The starting design is a nanobody set against a DUF4440 domain-containing protein from Sphingomonadaceae, lying across a surface made mostly of β-strands. The structures I describe are computed, and every change in binding is a model's prediction rather than an observation.

Target sequence: MSEQDVREIVARLETVRMDALLRGDVATLDDITSDRYIHIESTGRRRSKAEFLDGLARAEFRFESFDIEENRIIARPEFAYAVGSYRNRIRTREGLNPVKHARHVRIYEKENGVWRNVFHQATESTT

Starting nanobody: DVQLVESGGGSVQAGGSLRLSCAASGRTFTRIIMAWFRQAPGKEREFVVAIILFLGSTSYADSVKGRFTISVDNAKDTVYLQMNSLKPEDTAVYYCAALVLTEDGLLFYDYWGLGTQVTVSS

Backbone model:
Amino acid sequence: MSEQDVREIVARLETVRMDALLRGDVATLDDITSDRYIHIESTGRRRSKAEFLDGLARAEFRFESFDIEENRIIARPEFAYAVGSYRNRIRTREGLNPVKHARHVRIYEKENGVWRNVFHQATESTT
Amino acid sequence: DVQLVESGGGSVQAGGSLRLSCAASGRTFTRIIMAWFRQAPGKEREFVVAIILFLGSTSYADSVKGRFTISVDNAKDTVYLQMNSLKPEDTAVYYCAALVLTEDGLLFYDYWGLGTQVTVSS
């Protein structure tokens, strides 16, 4: 599988992930997310796959908007990563949060021939 | 600043082994991905291996798979490249690079070492 083929797969997964987050589509997120997943929010909070999906399923938070500004995808033979920035707004029980601007890295690995998201980390931008 | 310093290069005969080190120092940072690249004379820099530090997952270029092994010593903030069954085609300057998280944000492969020469003679 070429590096270009991997970049195209990961670009599609990035779009699928963003759309699933906006819809609260837990089933799709479960399918594209590895059981080894580590999620680190821009606030520093760490979640496992189960914790992240449960939060969405129970409507603890919901994405009102999600806009990827930059997303550079680097392919390696066994894993790939997307590095960039985004802006989003999240709704919680407390109401609609201000727009967050953050930089991110997401990592994808090939597991038994299938590419899945294994890592997400973001840091909220101050500038 | 984050600084990366490679060491362990040298000359060996074909079939020999070398172990490269990449030590990280500087201000507080979290390494996310560490990688080795190499550049032979007259060629572009090429990818050799990367490791995802949180997961331990590795990815090797086909040309080195089975011969090279990356490992990590978190206590020393050092990444190693064990190179076995060396070939003349492995002759290059070897560089380490990092994707790091600093207090200023995520920096993609902005931190590179000066490189260490590896020479493999027939």
């Amino acid at each position: 599988m070429s590096e270009q083929d991997v970049r195209e797969i990961v670009a599609r997964l990035e779009t699928v992930r963003m759309d699933a987050l906006l819809r609260g589509d837990v089933a799709t997120l479960d399918d594209i997310t590895s059981d080894r997943y580590i999620h680190i929010e821009s606030t520093g909070r760490r979640r496992s796959k189960a914790e992240f999906l449960d939060g969405l399923a129970r409507a603890e938070f919901r994405f009102e908007s999600f806009d990827i500004e930059e997303n550079r995808i680097i392919a390696r033979p066994e894993f790939a990563y997307a590095v960039g920035s985004y802006r989003n707004r999240i709704r919680t029980r407390e109401g609609l949060n201000p727009v967050k601007h953050a930089r991110h890295v997401r990592i994808y690995e090939k597991e038994n021939g299938v590419w899945r998201n294994v890592f997400h980390q973001a840091t909220e931008s101050t500038t | 600043d984050v600084q990366l310093v490679e060491s362990g290069g040298g000359s060996v005969q074909a079939g020999g082994s070398l172990r490269l080190s990449c030590a990280a120092s500087g201000r507080t940072f979290t390494r996310i991905i560490m990688a080795w690249f190499r550049q032979a004379p007259g060629k572009e820099r090429e990818f050799v291996v990367a490791i995802i530090l949180f997961l331990g997952s590795t990815s090797y270029a086909d040309s080195v798979k089975g011969r090279f092994t990356i490992s990590v010593d978190n206590a020393k903030d050092t990444v190693y490249l064990q190179m076995n069954s060396l070939k003349p085609e492995d002759t290059a300057v070897y560089y380490c690079a990092a994707l790091v998280l600093t207090e200023d944000g995520l920096l993609f492969y902005d931190y590179w070492g000066l490189g260490t020469q590896v020479t493999v003679s027939s």

Numbering runs sequentially along each chain, with no antibody scheme. The binder's I33 in CDR1 rests on target Y81 and I107. In CDR2, A50 and I52 lie against target F79, F54 meets F119, and S57 and S59 hydrogen-bond to E109 and E78. CDR3 puts L99 and L106 on target V105, L101 on T123, and F108 and Y109 on Y81. Each mutant is made from the best design so far, the parent, and compared with it.

With A50M and T58K present, the binder's hold on the target is predicted to loosen. Both sit in CDR2, where A50 touches target F79 and T58 only grazes E78 and F79. The mutant has no reliable pose to inspect. Methionine may be too large for the space beside F79, but the lysine could also be responsible.

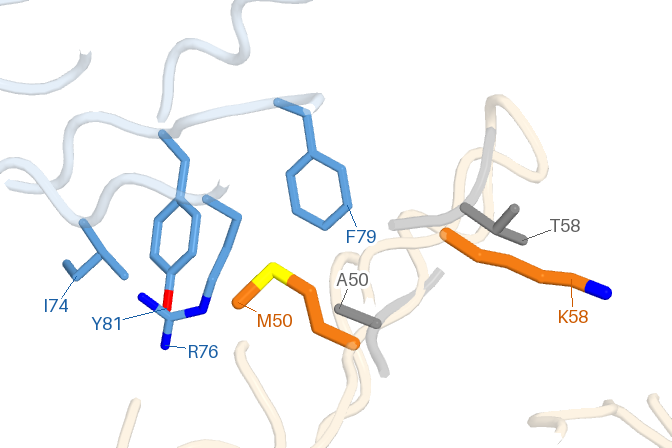
The A50M and T58K mutant near target I74, R76, F79 and Y81, with old side chains gray, new ones orange and target residues blue. Here and below, any dashes link polar atoms that lie close in one sampled model; the text goes by what most predictions agree on, which may be fewer bonds.

The S57N and S59W mutant is expected to underperform the parent. These CDR2 serines supply hydrogen bonds, S57 to target E109 and S59 to the side chain and backbone of E78. Tryptophan puts a bulky ring where a small hydroxyl fitted against a loop, which is a plausible problem, though the mutant's placement is too uncertain to confirm it.

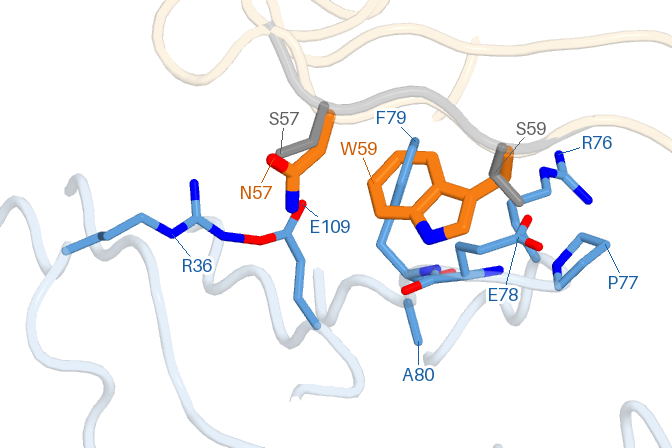
S57N and S59W laid onto the parent's pose, beside target R36, E78, F79 and E109.

Next is E103K, and the binder is predicted to outperform the parent. This CDR3 glutamate has no stable contact, and the lysine only brushes target T123. The charge reversal might suit the wider electrostatic surroundings, but the contacts do not explain the gain. E103K is carried forward.

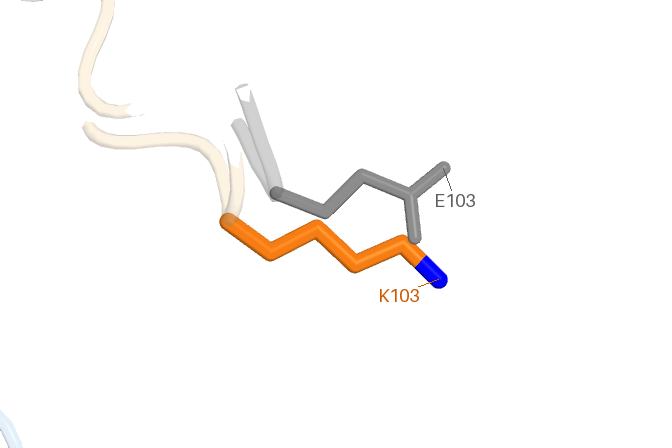
E103K, with no target residue near enough to draw.

Provided Y109R is present, the modelled hold tightens. The CDR3 tyrosine lies on target Y81 in the parent, whereas the arginine keeps no consistent contact. Elsewhere, binder I33 and F47 gain target F79 and F108 reaches R103, while binder I32, S59 and L101 lose their packing on F119, E78 and Q121, respectively. I read the gain as the binder settling differently once the tyrosine is gone. This mutant becomes the parent.

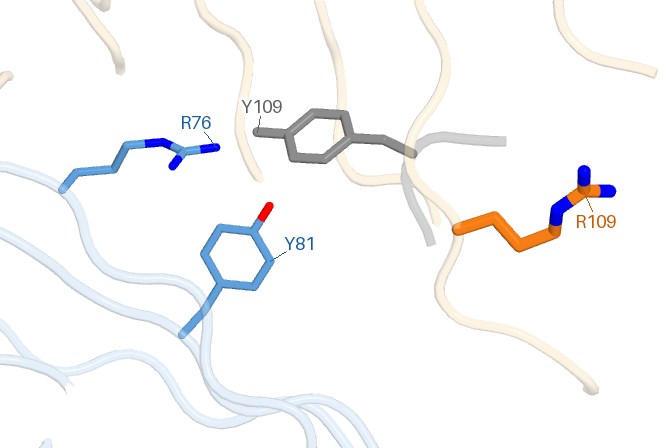
Y109R beside target R76 and Y81.

The L107V and D110Q mutant's predicted binding falls far below the parent's. In the current pose, CDR3's L107 leans on target R103, and D110 makes a salt bridge with R72 and a hydrogen bond to Y81. Valine has less reach and glutamine has no charge to pair with arginine. Either loss could explain why no dependable pose emerges.

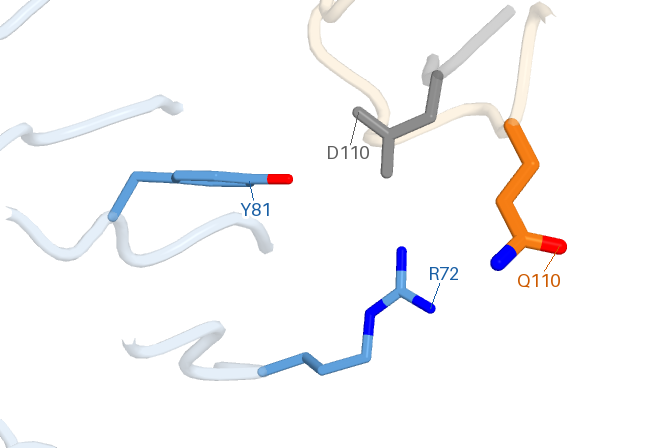
D110Q at target R72 and Y81.

With G105E and F108Y together, the binder is computed to do better than the parent. Position 105 of CDR3 stays clear of the target as either residue. The tyrosine keeps the phenylalanine's packing on target R103, H104, V105 and Q121, adds V83, and hydrogen-bonds to both the backbone and side chain of Q121. Binder L106 also picks up target T123. A ring that packs and offers a hydroxyl suits this partly polar patch, although a contribution from the glutamate cannot be excluded. Both substitutions are kept.

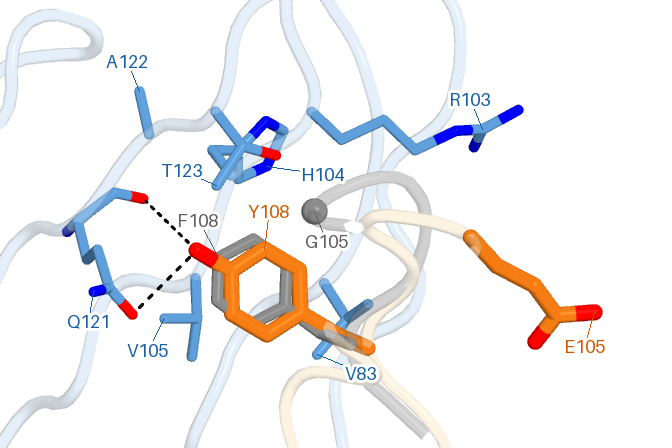
The G105E and F108Y mutant, with target V83, R103, H104, V105, Q121 and T123.

Given L55I, the predicted hold stays about the same. The CDR2 leucine touches target R36, I38 and V118, and isoleucine retains only V118. The other contacts therefore seem to add little, and the parent keeps its leucine.

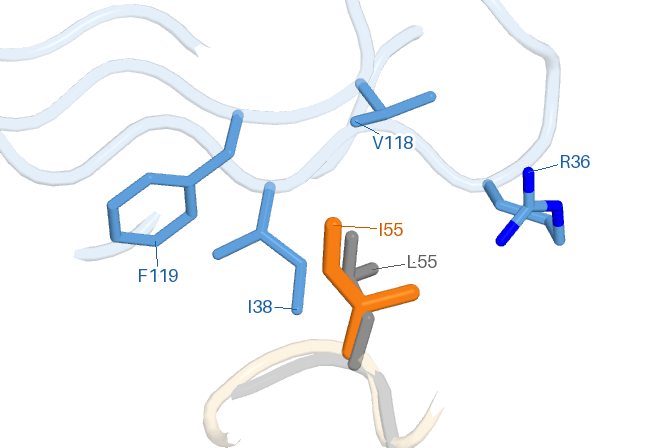
L55I among target R36, I38, V118 and F119.

The Y108R and D110S mutant is predicted to bind much less well than the parent. Arginine gives up the tyrosine's packing and hydrogen bonds, merely skimming target E70 and V83, and serine loses the aspartate's links to R72 and Y81. The pose shifts, with binder I32 and I52 gaining contacts as F37, F47 and L106 lose some. The new packing apparently cannot make up for these CDR3 losses.

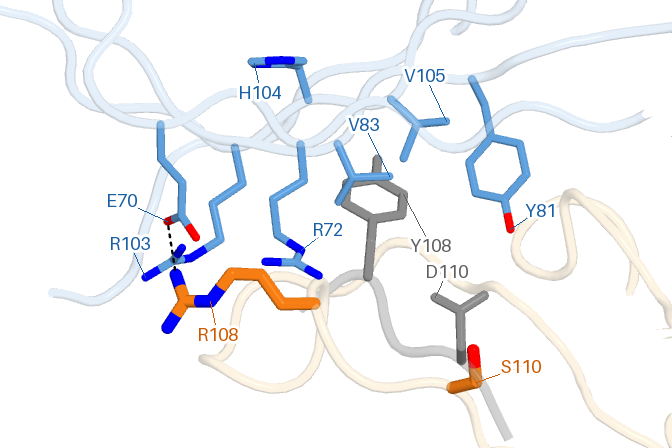
Y108R and D110S near target E70, R72, Y81, V83 and R103.

For A50K with Y108P, the binder is expected to trail the parent by a wide margin. Lysine brings length and charge to the CDR2 site against target F79. Proline removes the aromatic ring from CDR3 and constrains its backbone. Both look disruptive, and the model cannot place the mutant with any certainty.

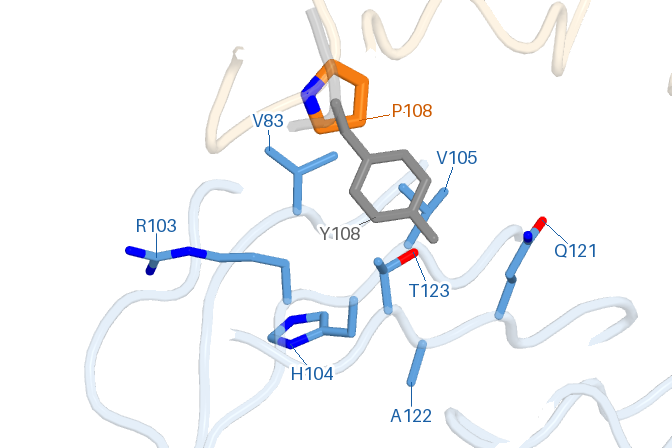
Y108P against target V83, R103, H104, V105 and Q121.

With Y108F and D110Q present, the computed hold loosens sharply. Phenylalanine keeps most of the ring's packing but loses target V83 and the hydrogen bonds to Q121. Glutamine still hydrogen-bonds to target Y81 but forms no salt bridge with R72, and binder F47 slips off P77. Since so much packing survives, the polar interactions probably matter, though this pair cannot tell us which matters more.

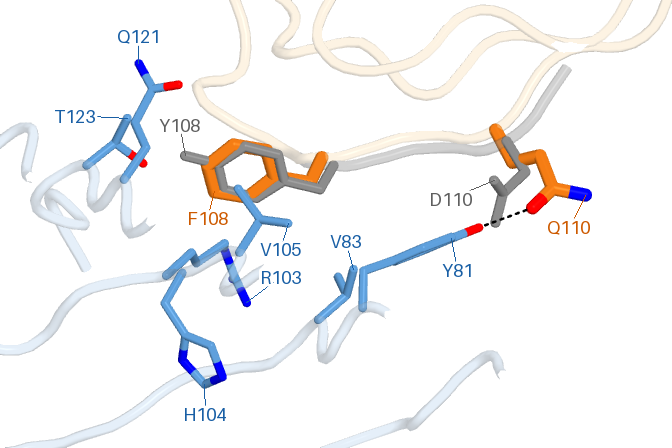
Y108F and D110Q with target Y81, V83, R103, V105 and Q121.

The L99E and L107M mutant's modelled binding is far poorer than the parent's, with no trustworthy pose. In the parent's CDR3, L99 covers target Y81 and V83, and L107 touches R103. Methionine is a fairly conservative replacement, so I suspect the cost of putting a carboxylate on a hydrophobic patch, but neither substitution is tested alone.

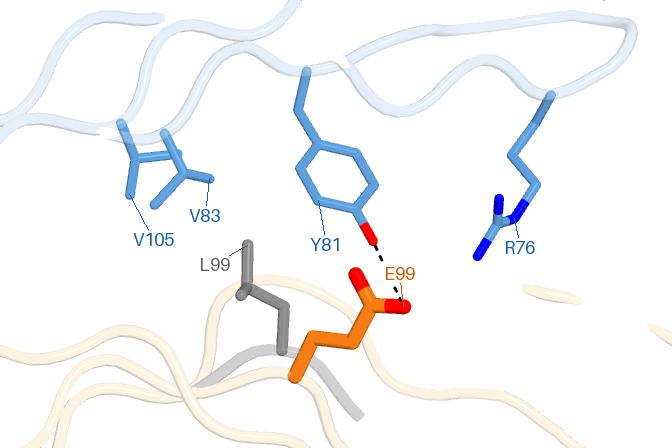
L99E facing target R76, Y81, V83 and V105.

Taking Y108E by itself, the binder is predicted to fall well short of the parent. The glutamate still touches target V83 and its backbone hydrogen-bonds to R72, but the rest of the tyrosine's contacts disappear, and its charge lies near the like charge of target E70. The pose moves, breaking binder D110's salt bridge and L107's packing on R103. Repulsion may contribute, but losing the ring is the explanation shared with the arginine and proline mutants.

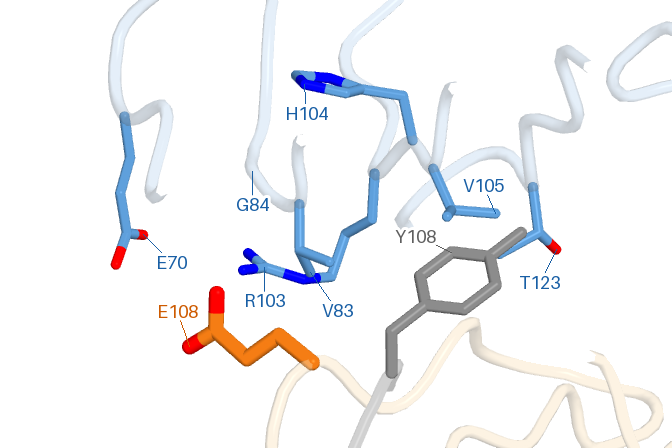
Y108E near target E70, V83, R103, H104 and V105.

Provided S57N and L101K are present, the hold is expected to weaken greatly. In CDR2, asparagine keeps the hydrogen bond to target E109 and adds one to R36, while binder Y108 gains one to T123. In CDR3, however, lysine barely reaches target Q121 and T123, where leucine sat against T123. That lost packing may outweigh the extra hydrogen bonds, yet the asparagine also appeared in an earlier mutant that ranked lower and cannot be cleared.

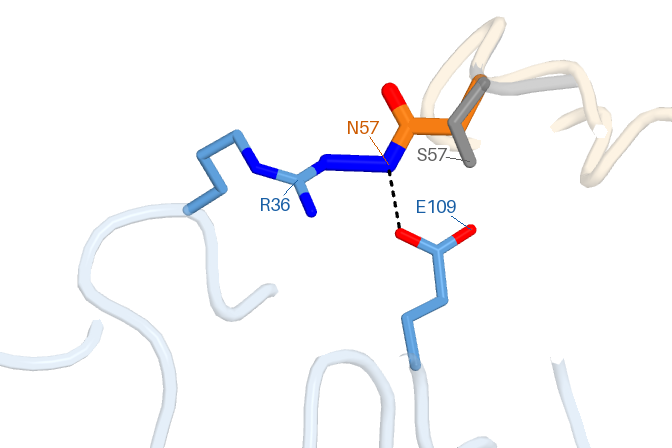
S57N between target R36 and E109.

The Y108T mutant's predicted binding is far weaker than the parent's. Threonine has a hydroxyl but makes no lasting contact with the target. Binder D110 loses its hydrogen bond to target Y81 and F47 leaves F79, while I32, I52 and S59 gain contacts. The hydroxyl seems useful only when a large ring carries it into place.

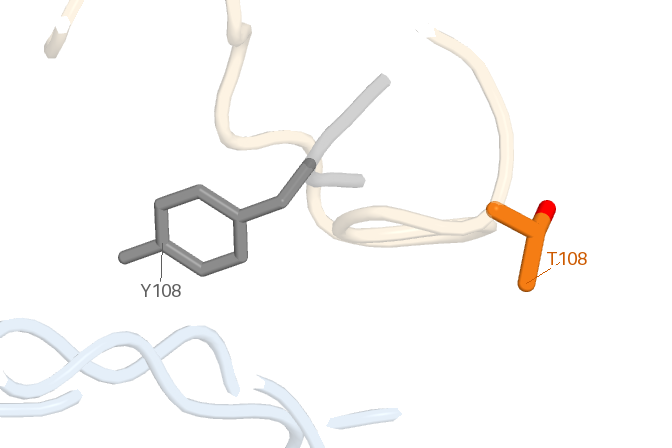
Y108T with the parent laid onto the mutant's pose, and no target residue close enough to draw.

With F54L and L106F, the binder is computed to underperform the parent. Leucine in CDR2 keeps target F119 but no longer reaches I40. Phenylalanine in CDR3 still lies on target T123 but lacks L106's backbone hydrogen bond to it, and binder Y108 loses a hydrogen bond to Q121. Both sites remain hydrophobic, which suggests that shape matters too. The parent stands.

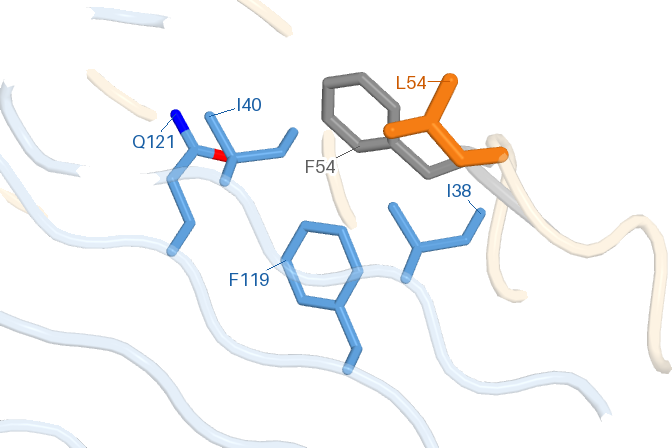
F54L beside target I38, I40, F119 and Q121.

The best design overall carries E103K, G105E, F108Y and Y109R, all in CDR3. It is predicted to bind far better than the start, with a confidently modelled interface.

Final nanobody: DVQLVESGGGSVQAGGSLRLSCAASGRTFTRIIMAWFRQAPGKEREFVVAIILFLGSTSYADSVKGRFTISVDNAKDTVYLQMNSLKPEDTAVYYCAALVLTKDELLYRDYWGLGTQVTVSS

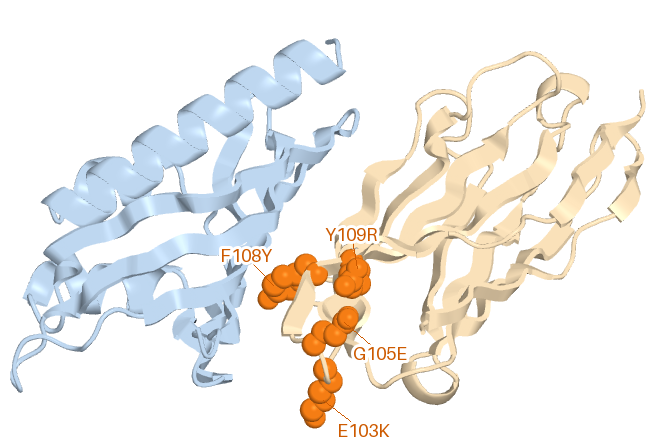
The final complex, with the target pale blue, the binder pale orange and the side chains that differ from the start shown as orange spheres.

Against this target, the predictions most clearly favor an aromatic residue at binder position 108, preferably tyrosine, lying across target V83 and R103 to V105 and hydrogen-bonding to Q121. They also favor aspartate at 110 to meet target R72 and Y81, although that evidence comes from paired substitutions. With the same caution, they support leucines at binder 99, 101, 106 and 107, phenylalanine at 54, alanine at 50 and serines at 57 and 59. Binder I33 and F47 complete the hydrophobic cover over target F79.

Binder position 55 accepts leucine or isoleucine. Charged side chains fit at binder 103, 105 and 109, which have little or no contact, with lysine preferred to glutamate at 103 and arginine to tyrosine at 109. The predictions argue against small or charged replacements at 108, neutralizing 110, charging the packed leucines, and adding bulk beside target E78 and F79.